# A nanobody against an acyl-CoA thioesterase

The surface covered by this nanobody was mostly helical, with a neighbouring loop at its edge, and it mixed aromatic and aliphatic side chains with charged ones. It belonged to an acyl-CoA thioesterase from a Planctomycetota bacterium. All structures and binding effects here are model predictions, not experimental findings.

Target sequence: MTSIFEHAVEVRAADIDVLGHVNNVVYVQWMQNAAYAHSAALGWTLERYMELGAGWVARLHQIEYLQPAFEGDRVLVMTWVADMKKVTSTRRYRMVRFDPPLADAQGIIDPAAPERQTVLAVAHTTWAFIDYKRGTPMRIPAEMAKDFPMITDL

Starting nanobody: QVQLQESGGGLVQAGGSLRLSCAASGQTFSTYHMGWFRQAPGKEREFVALILASNGKTYYADSVQGRFTISRDNAETTVYLQMNSLKPEDTAVYYCAAIDESLAAGPFDTQYWGQGTQVTVSS

The predicted pose of the binder on its target:
């Protein structure tokens, strides 16, 4: 339990805006889905949050859009927890597309070459831990904090 | 993935009962947590009830606890809300909701919504 969580996405026609590339708002959906999938994989599921009566609510998303994405692209959302404070946590993301290996000057692709990763966006989210009934921040439980590995120097 | 259609709304006298149904179509109904939300005119959409895919456990808003019962039928791909002892303040549009088990941190993280069905409780 030491690494970046990876969440695969295939870009669909519905994700494409009138300009012919993925709508910037779709990146937010990918980020939230990856964060929730990571939580569930660590055993913090909807059931567990409902039993607790509290859970994460996004307060801030910051996204730097570096390259466009297109229908049919295979996207990997890489995500990790960068910090965990008393009532908030920062989650970071790197979103990449898989591209085929480059051909040489003669147009030849080495069949053993791995796919390339093109960075589409980098981002972070500030998550607040919210008591569902009151709608106000509450302290992150120690049991939860210990279940989420952090990568602070990335 | 999933399409949701509610039915069973209507006009009912206070103290009466009504049963809402939500038919689901699409893939993997059995892996979705299912819920009901409602929205009264001029108010925000609020949580009513949730039934988990994994173990069938149910959760209710305080305002409906003991009066409403959520259930699901995976063979018919349908979720129900039995509403008893209805009050005028239960008047709202009721929305069926589907939540992917792996993608939700809370009841407000619903991925799929139905079109809604009107429930009106007269005094």

Numbering runs sequentially along each chain, without an antibody scheme. At the start, the binder's CDR2 lay over the target's Leu46, Glu47, Met50 and Glu51, while CDR3 reached across to Asn33, Tyr36 and Tyr132. Each mutant was made from, and compared with, the best design so far, which we call the parent.

## 1. Leucine 50 to isoleucine, tyrosine 59 to valine, serine 102 to glycine

In CDR2, Leu50 and Tyr59 rested on the target's Met50, and Tyr59 also packed against and hydrogen-bonded to Glu51. Ser102, in CDR3, grazed the helix around target Tyr36. With all three substituted, the predicted grip stayed about the same, and the parent was kept.

The binder shifted: Ile50 still met the target's Met50, but Val59 lay against Lys133. Binder Asp62 lost its salt bridge to that lysine, while Ser54 gained a hydrogen bond to target Glu47. Gains and losses may have cancelled.

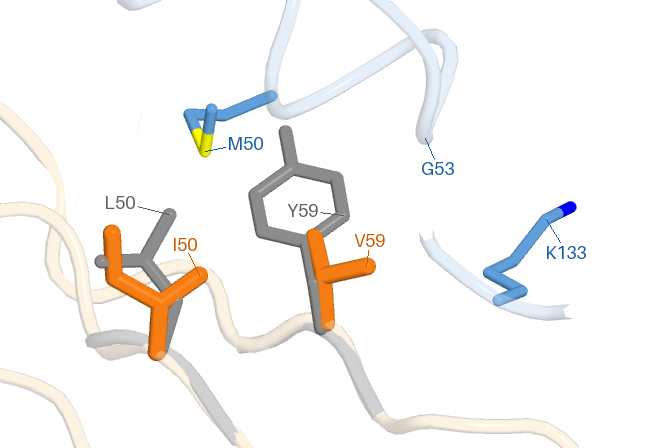
Tyrosine 59 to valine and leucine 50 to isoleucine near target Met50, Gly53 and Lys133, with the old binder laid onto the new pose, old side chains gray, new ones orange and target residues blue. Throughout, dashed lines are the polar contacts of just the one model drawn; the text follows the consensus of the predictions, so the two can differ.

## 2. Threonine 31 to aspartate

Thr31, in CDR1, had no lasting contact with the target. Under this substitution, the modelled interface became stronger, and the mutant became the parent.

Asp31 made no steady contact either. In CDR3, however, Leu103 now packed on target Ala37, and Ala104 met Thr45 and formed a backbone-to-backbone hydrogen bond with Tyr36. The effect was presumably indirect.

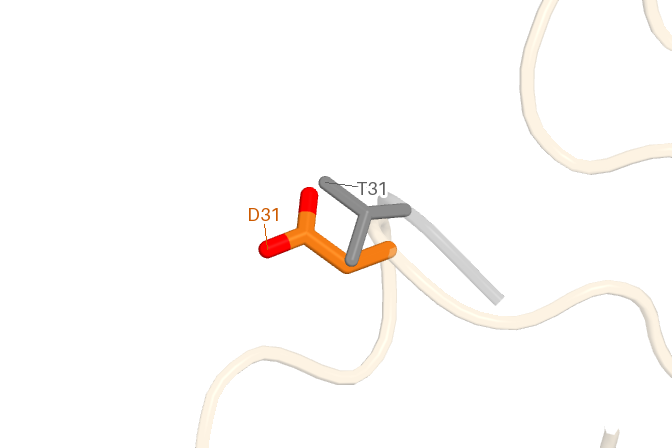
Threonine 31 to aspartate, with no target residue close enough to draw.

## 3. Proline 107 to serine

Pro107, in CDR3, lay against the target's Met50 and Tyr132. When serine replaced it, predicted affinity fell.

The pose moved, Ser107 only brushed target Tyr36 and Trp56, and binder Ala104 lost its backbone hydrogen bond. Proline probably supplied both a nonpolar surface and a stiff backbone that serine could not.

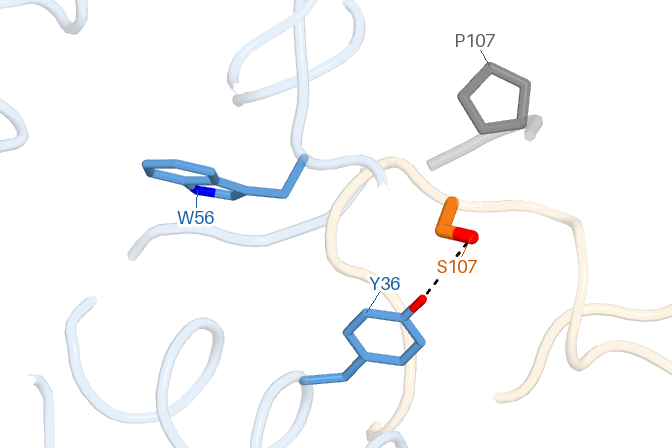
Proline 107 to serine near target Tyr36 and Trp56, with the old binder laid onto the new pose.

## 4. Phenylalanine 108 to methionine

Next along the loop, Phe108 packed against the target's Tyr132. With methionine here, computed binding was far below the parent's.

Met108 found no stable partner. Although binder Ala105 gained a backbone hydrogen bond to Tyr132, the contacts that had arrived with Asp31 disappeared. The rigid ring may have braced CDR3 in a way that a flexible chain could not.

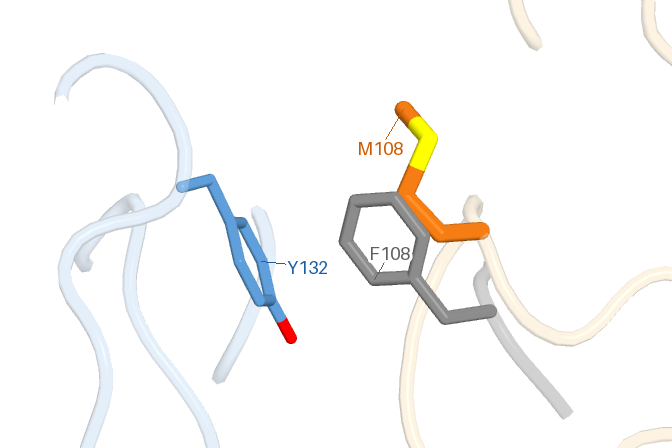
Phenylalanine 108 to methionine beside target Tyr132.

## 5. Leucine 103 to asparagine

Leu103, in CDR3, sat on the target's Tyr36 and Ala37. Changing it to asparagine loosened the predicted grip.

Asn103 hydrogen-bonded to target Asn33, but the leucine's packing was gone, as was the backbone bond from binder Ala104. A polar contact was apparently a poor exchange for covering this nonpolar patch.

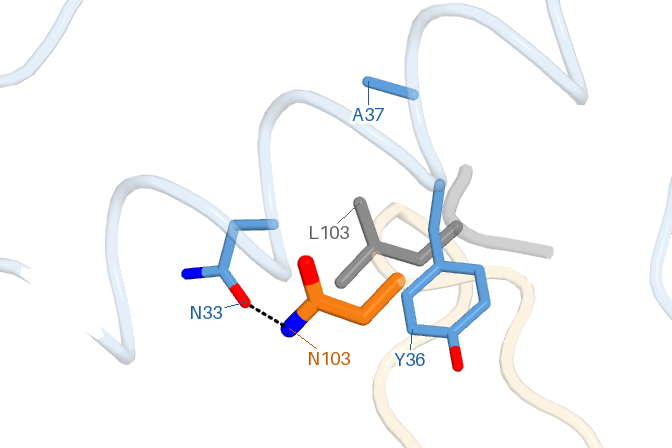
Leucine 103 to asparagine among target Asn33, Tyr36 and Ala37.

## 6. Asparagine 55 to aspartate, leucine 103 to isoleucine, aspartate 109 to asparagine

Asn55, in CDR2, hydrogen-bonded to the target's Glu47. In CDR3, Leu103 covered target Tyr36 and Ala37, and Asp109 hydrogen-bonded to Gln32 and Tyr36. Under these substitutions, the interface was predicted to be much weaker.

The mutant could not be placed reliably on the target. Asp55 might have repelled Glu47, but with simultaneous changes no single one could be blamed.

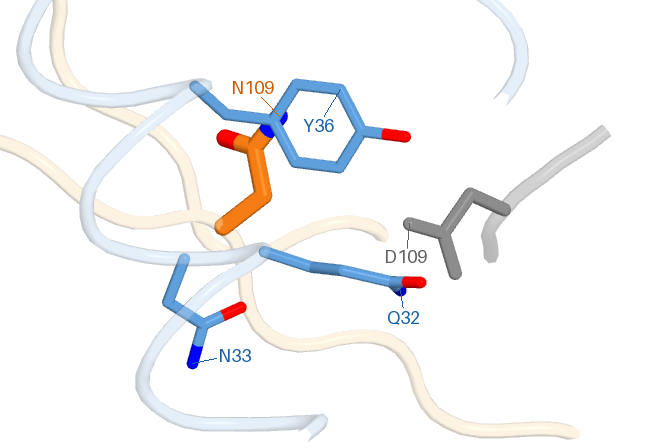
Aspartate 109 to asparagine near target Gln32, Asn33 and Tyr36, with the mutant laid onto the parent's pose.

## 7. Aspartate 109 to phenylalanine

Besides its hydrogen bonds, Asp109 packed against the target's Tyr36. With phenylalanine in its place, expected affinity fell.

The ring lay on target Tyr36 and Val57, and binder Ile99 and Ala104 picked up Leu46. But Leu103 left target Ala37, and Ala104 lost its backbone bond, suggesting that the added bulk disturbed the loop's fit.

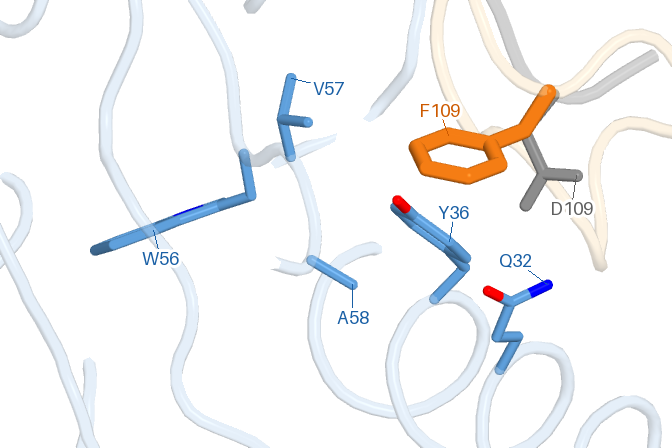
Aspartate 109 to phenylalanine among target Gln32, Tyr36, Trp56, Val57 and Ala58.

## 8. Lysine 57 to tyrosine, tyrosine 59 to arginine, serine 102 to leucine

In CDR2, Lys57 formed a salt bridge with the target's Glu51, and Tyr59 engaged both Glu51 and Met50. Ser102 lightly touched target Ala37 and Ala40. Together, these substitutions sent predicted binding far below the parent's.

No dependable pose emerged. Losing the salt bridge or crowding the helix with leucine could each have contributed, but the effects could not be separated.

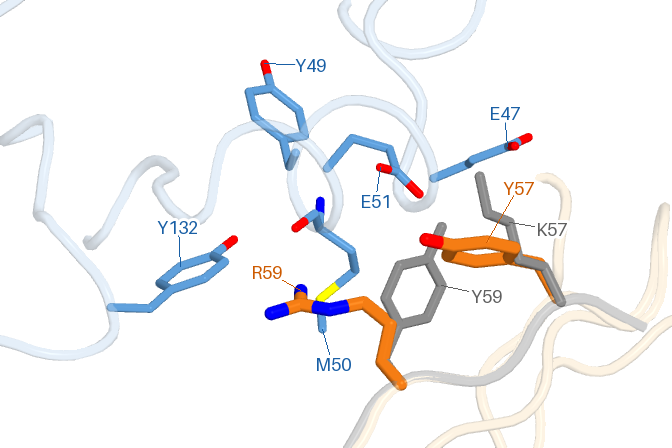
Tyrosine 59 to arginine and lysine 57 to tyrosine near target Glu47, Tyr49, Met50, Glu51 and Tyr132, with the mutant laid onto the parent's pose.

## 9. Threonine 110 to phenylalanine

Thr110, in CDR3, had no regular partner on the target. Phenylalanine here tightened the modelled grip, and this mutant became the parent.

Phe110 reached the target's Leu46, and no other contact was lost. The larger side chain likely helped bury that leucine without disturbing the loop.

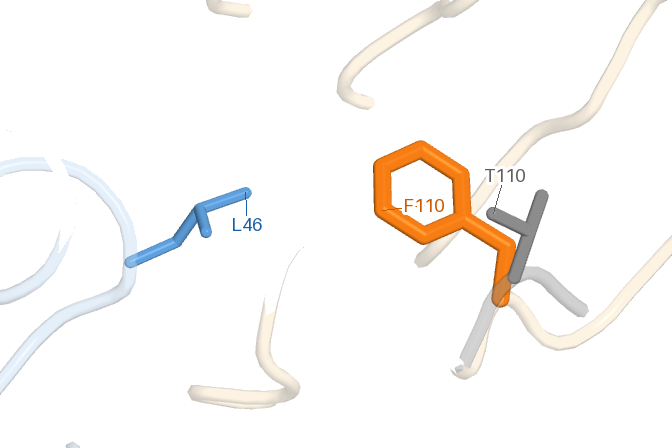
Threonine 110 to phenylalanine beside target Leu46.

## 10. Isoleucine 99 to valine

Ile99, early in CDR3, made no consistent target contact. Under the change to valine, the computed interface was neither stronger nor weaker, so the parent stayed.

Val99 just skimmed the target's Leu46. One methylene seemed to matter little here.

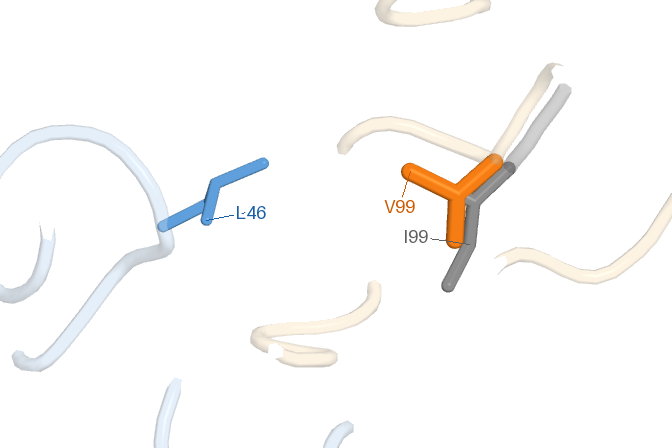
Isoleucine 99 to valine near target Leu46.

## 11. Glutamate 101 to serine

Glu101, also in CDR3, did not steadily touch the target. With serine there, predicted affinity held about level, and the substitution was not kept.

Ser101 was likewise unengaged, and binder Leu103 lost its packing on target Asn33 at no evident cost. The glutamate's charge appeared dispensable.

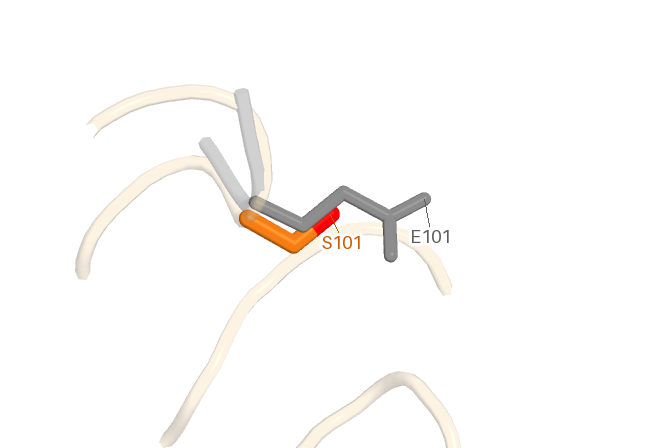
Glutamate 101 to serine, with no target residue within drawing range.

## 12. Aspartate 109 to histidine

Asp109 still hydrogen-bonded to the target's Gln32 and Tyr36. With histidine, modelled binding was down against the parent.

His109 preserved the hydrogen bond and packing with Tyr36, but not the bond to Gln32. Binder Leu103 came away from target Tyr36 and Ala37, and Ala104 lost its backbone bond. As with phenylalanine, a ring here seemed to unsettle the loop.

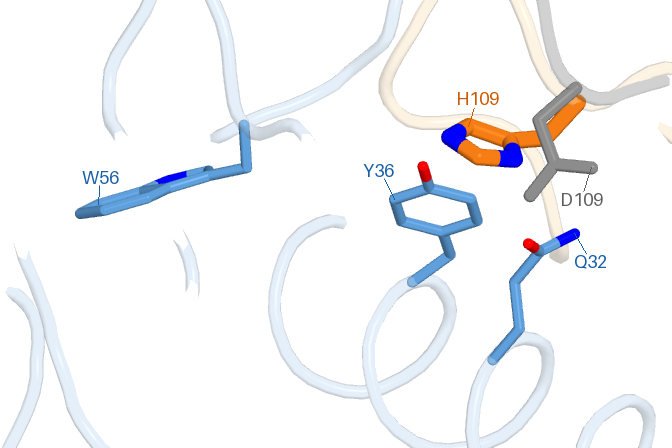
Aspartate 109 to histidine near target Gln32, Tyr36 and Trp56.

## 13. Threonine 28 to serine, methionine 34 to valine, glutamate 101 to serine

Thr28 and Met34 in CDR1, like Glu101 in CDR3, lacked steady target contacts. These substitutions tightened the predicted grip, and all three passed into the new parent.

None of the new side chains engaged the target. Instead, binder Gln111 packed on target Gln29 and hydrogen-bonded to Asn33, while Asp109 let go of Tyr36. Ser101 alone had made little difference, so the CDR1 changes or the combination may have repositioned CDR3.

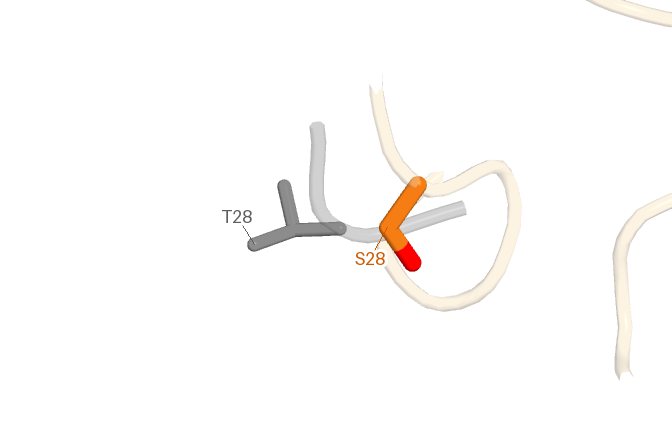
Threonine 28 to serine, with no target residue near enough to show.

## 14. Aspartate 109 to asparagine

In this parent, Asp109 only grazed the target's Tyr36 and Trp56. Under the change to asparagine, the modelled interface became weaker.

Asn109 packed on Tyr36, but binder Gln111 lost target Gln29 and Asn33. Since the two side chains are similar in size, the aspartate's charge may have helped organise the loop.

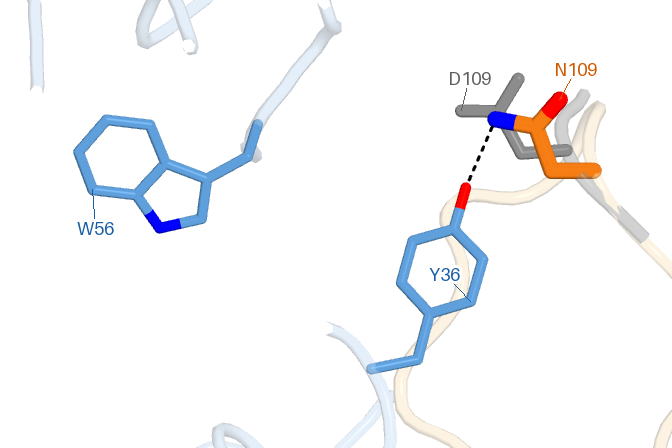
Aspartate 109 to asparagine near target Tyr36 and Trp56.

## 15. Aspartate 109 to phenylalanine

The same lightly engaged Asp109 was replaced, now with Phe110 beside it. Predicted affinity fell steeply.

Phe109 again lay on target Tyr36 and Val57, but binder Phe110 lost Leu46, and Gln111 lost its partners. The new ring apparently made its contacts at its neighbours' expense.

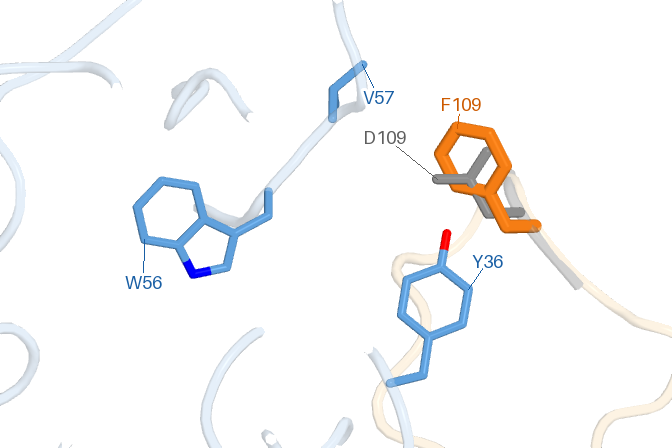
Aspartate 109 to phenylalanine among target Tyr36, Trp56 and Val57.

## 16. Serine 102 to alanine

Ser102 brushed the target's Tyr36, Ala37 and Ala40. With alanine, computed binding dropped below the parent's.

Ala102 brushed the same residues. Binder Asp109 regained its hydrogen bond to Tyr36, while Gln111 lost its contacts. The hydroxyl may have supported the loop's shape, although glycine had been tolerated in the first, combined mutant.

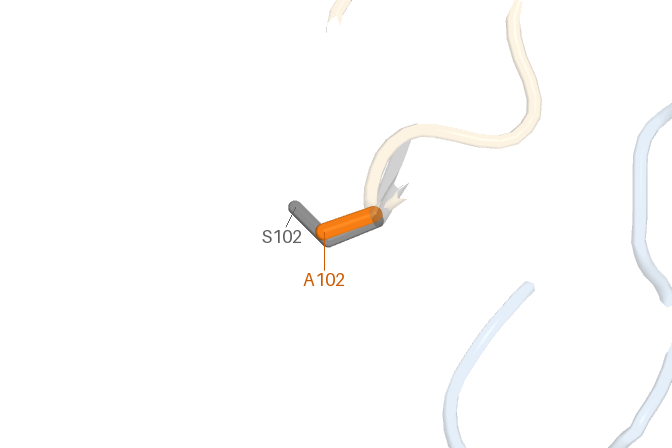
Serine 102 to alanine, with no target residue close enough to draw.

## 17. Leucine 50 to methionine

The binder's Leu50, in CDR2, packed on the target's Leu46 and Met50. Methionine here greatly loosened the predicted grip.

The new side chain kept both partners, so local contacts did not explain the drop. Farther away, binder Leu103 and Gln111 lost target Asn33, Gln111 lost Gln29, and Asp109 returned to Tyr36. A branched side chain, whether leucine or the earlier isoleucine, may have seated the binder better.

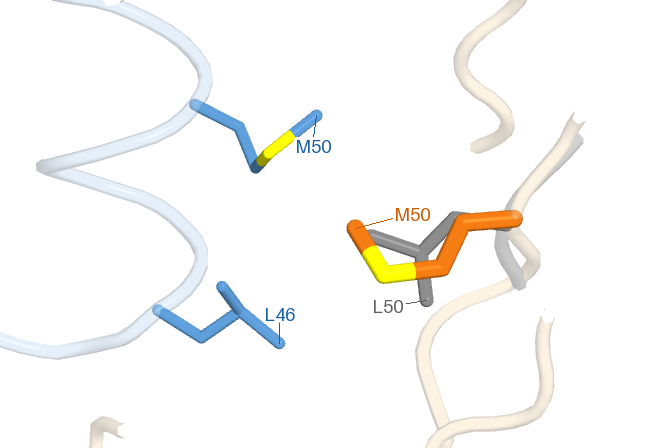
Leucine 50 to methionine on the binder, against target Leu46 and Met50.

## What the predictions favor

The best design was mutant 13, which carried Ser28, Asp31, Val34, Ser101 and Phe110. Its interface was confidently modelled, and it was predicted to bind far better than the starting nanobody.

Final nanobody: QVQLQESGGGLVQAGGSLRLSCAASGQSFSDYHVGWFRQAPGKEREFVALILASNGKTYYADSVQGRFTISRDNAETTVYLQMNSLKPEDTAVYYCAAIDSSLAAGPFDFQYWGQGTQVTVSS

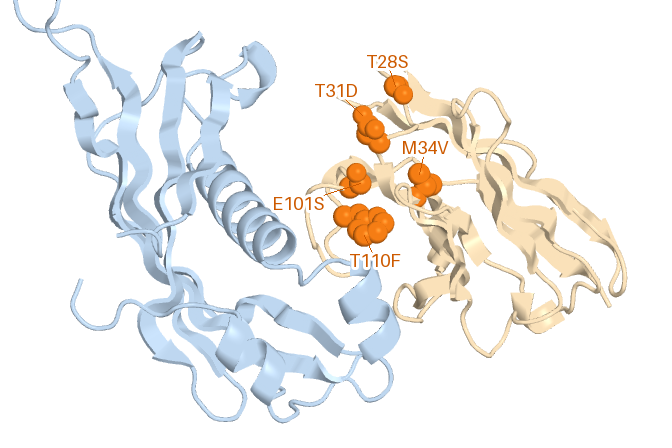
The whole final complex, with the target pale blue, the binder pale orange and side chains that differ from the start as orange spheres.

The predictions favored nonpolar cover for the target's Leu46 and Met50, supplied by binder Phe47, Leu50, Leu52, Tyr59, Pro107 and Phe110, with His33 alongside. On the helix bearing target Tyr36, they favored leucine at binder position 103 and a close backbone approach by Ala104.

Around that core, the best design paired binder Asn55 with target Glu47, Lys57 and Tyr59 with Glu51, Asp62 with Lys133, and Gln111 with Asn33. These pairings were not tested singly. Binder Ser102, Phe108 and Asp109 were worth keeping despite few or no final contacts, perhaps because they shaped CDR3.

The changes to avoid in the binder were polar replacements at 103 or 107, methionine at 50 or 108, alanine at 102, and a ring or neutral amide at 109. Added bulk was favored where it reached the target's Leu46 and left the rest of the loop in place.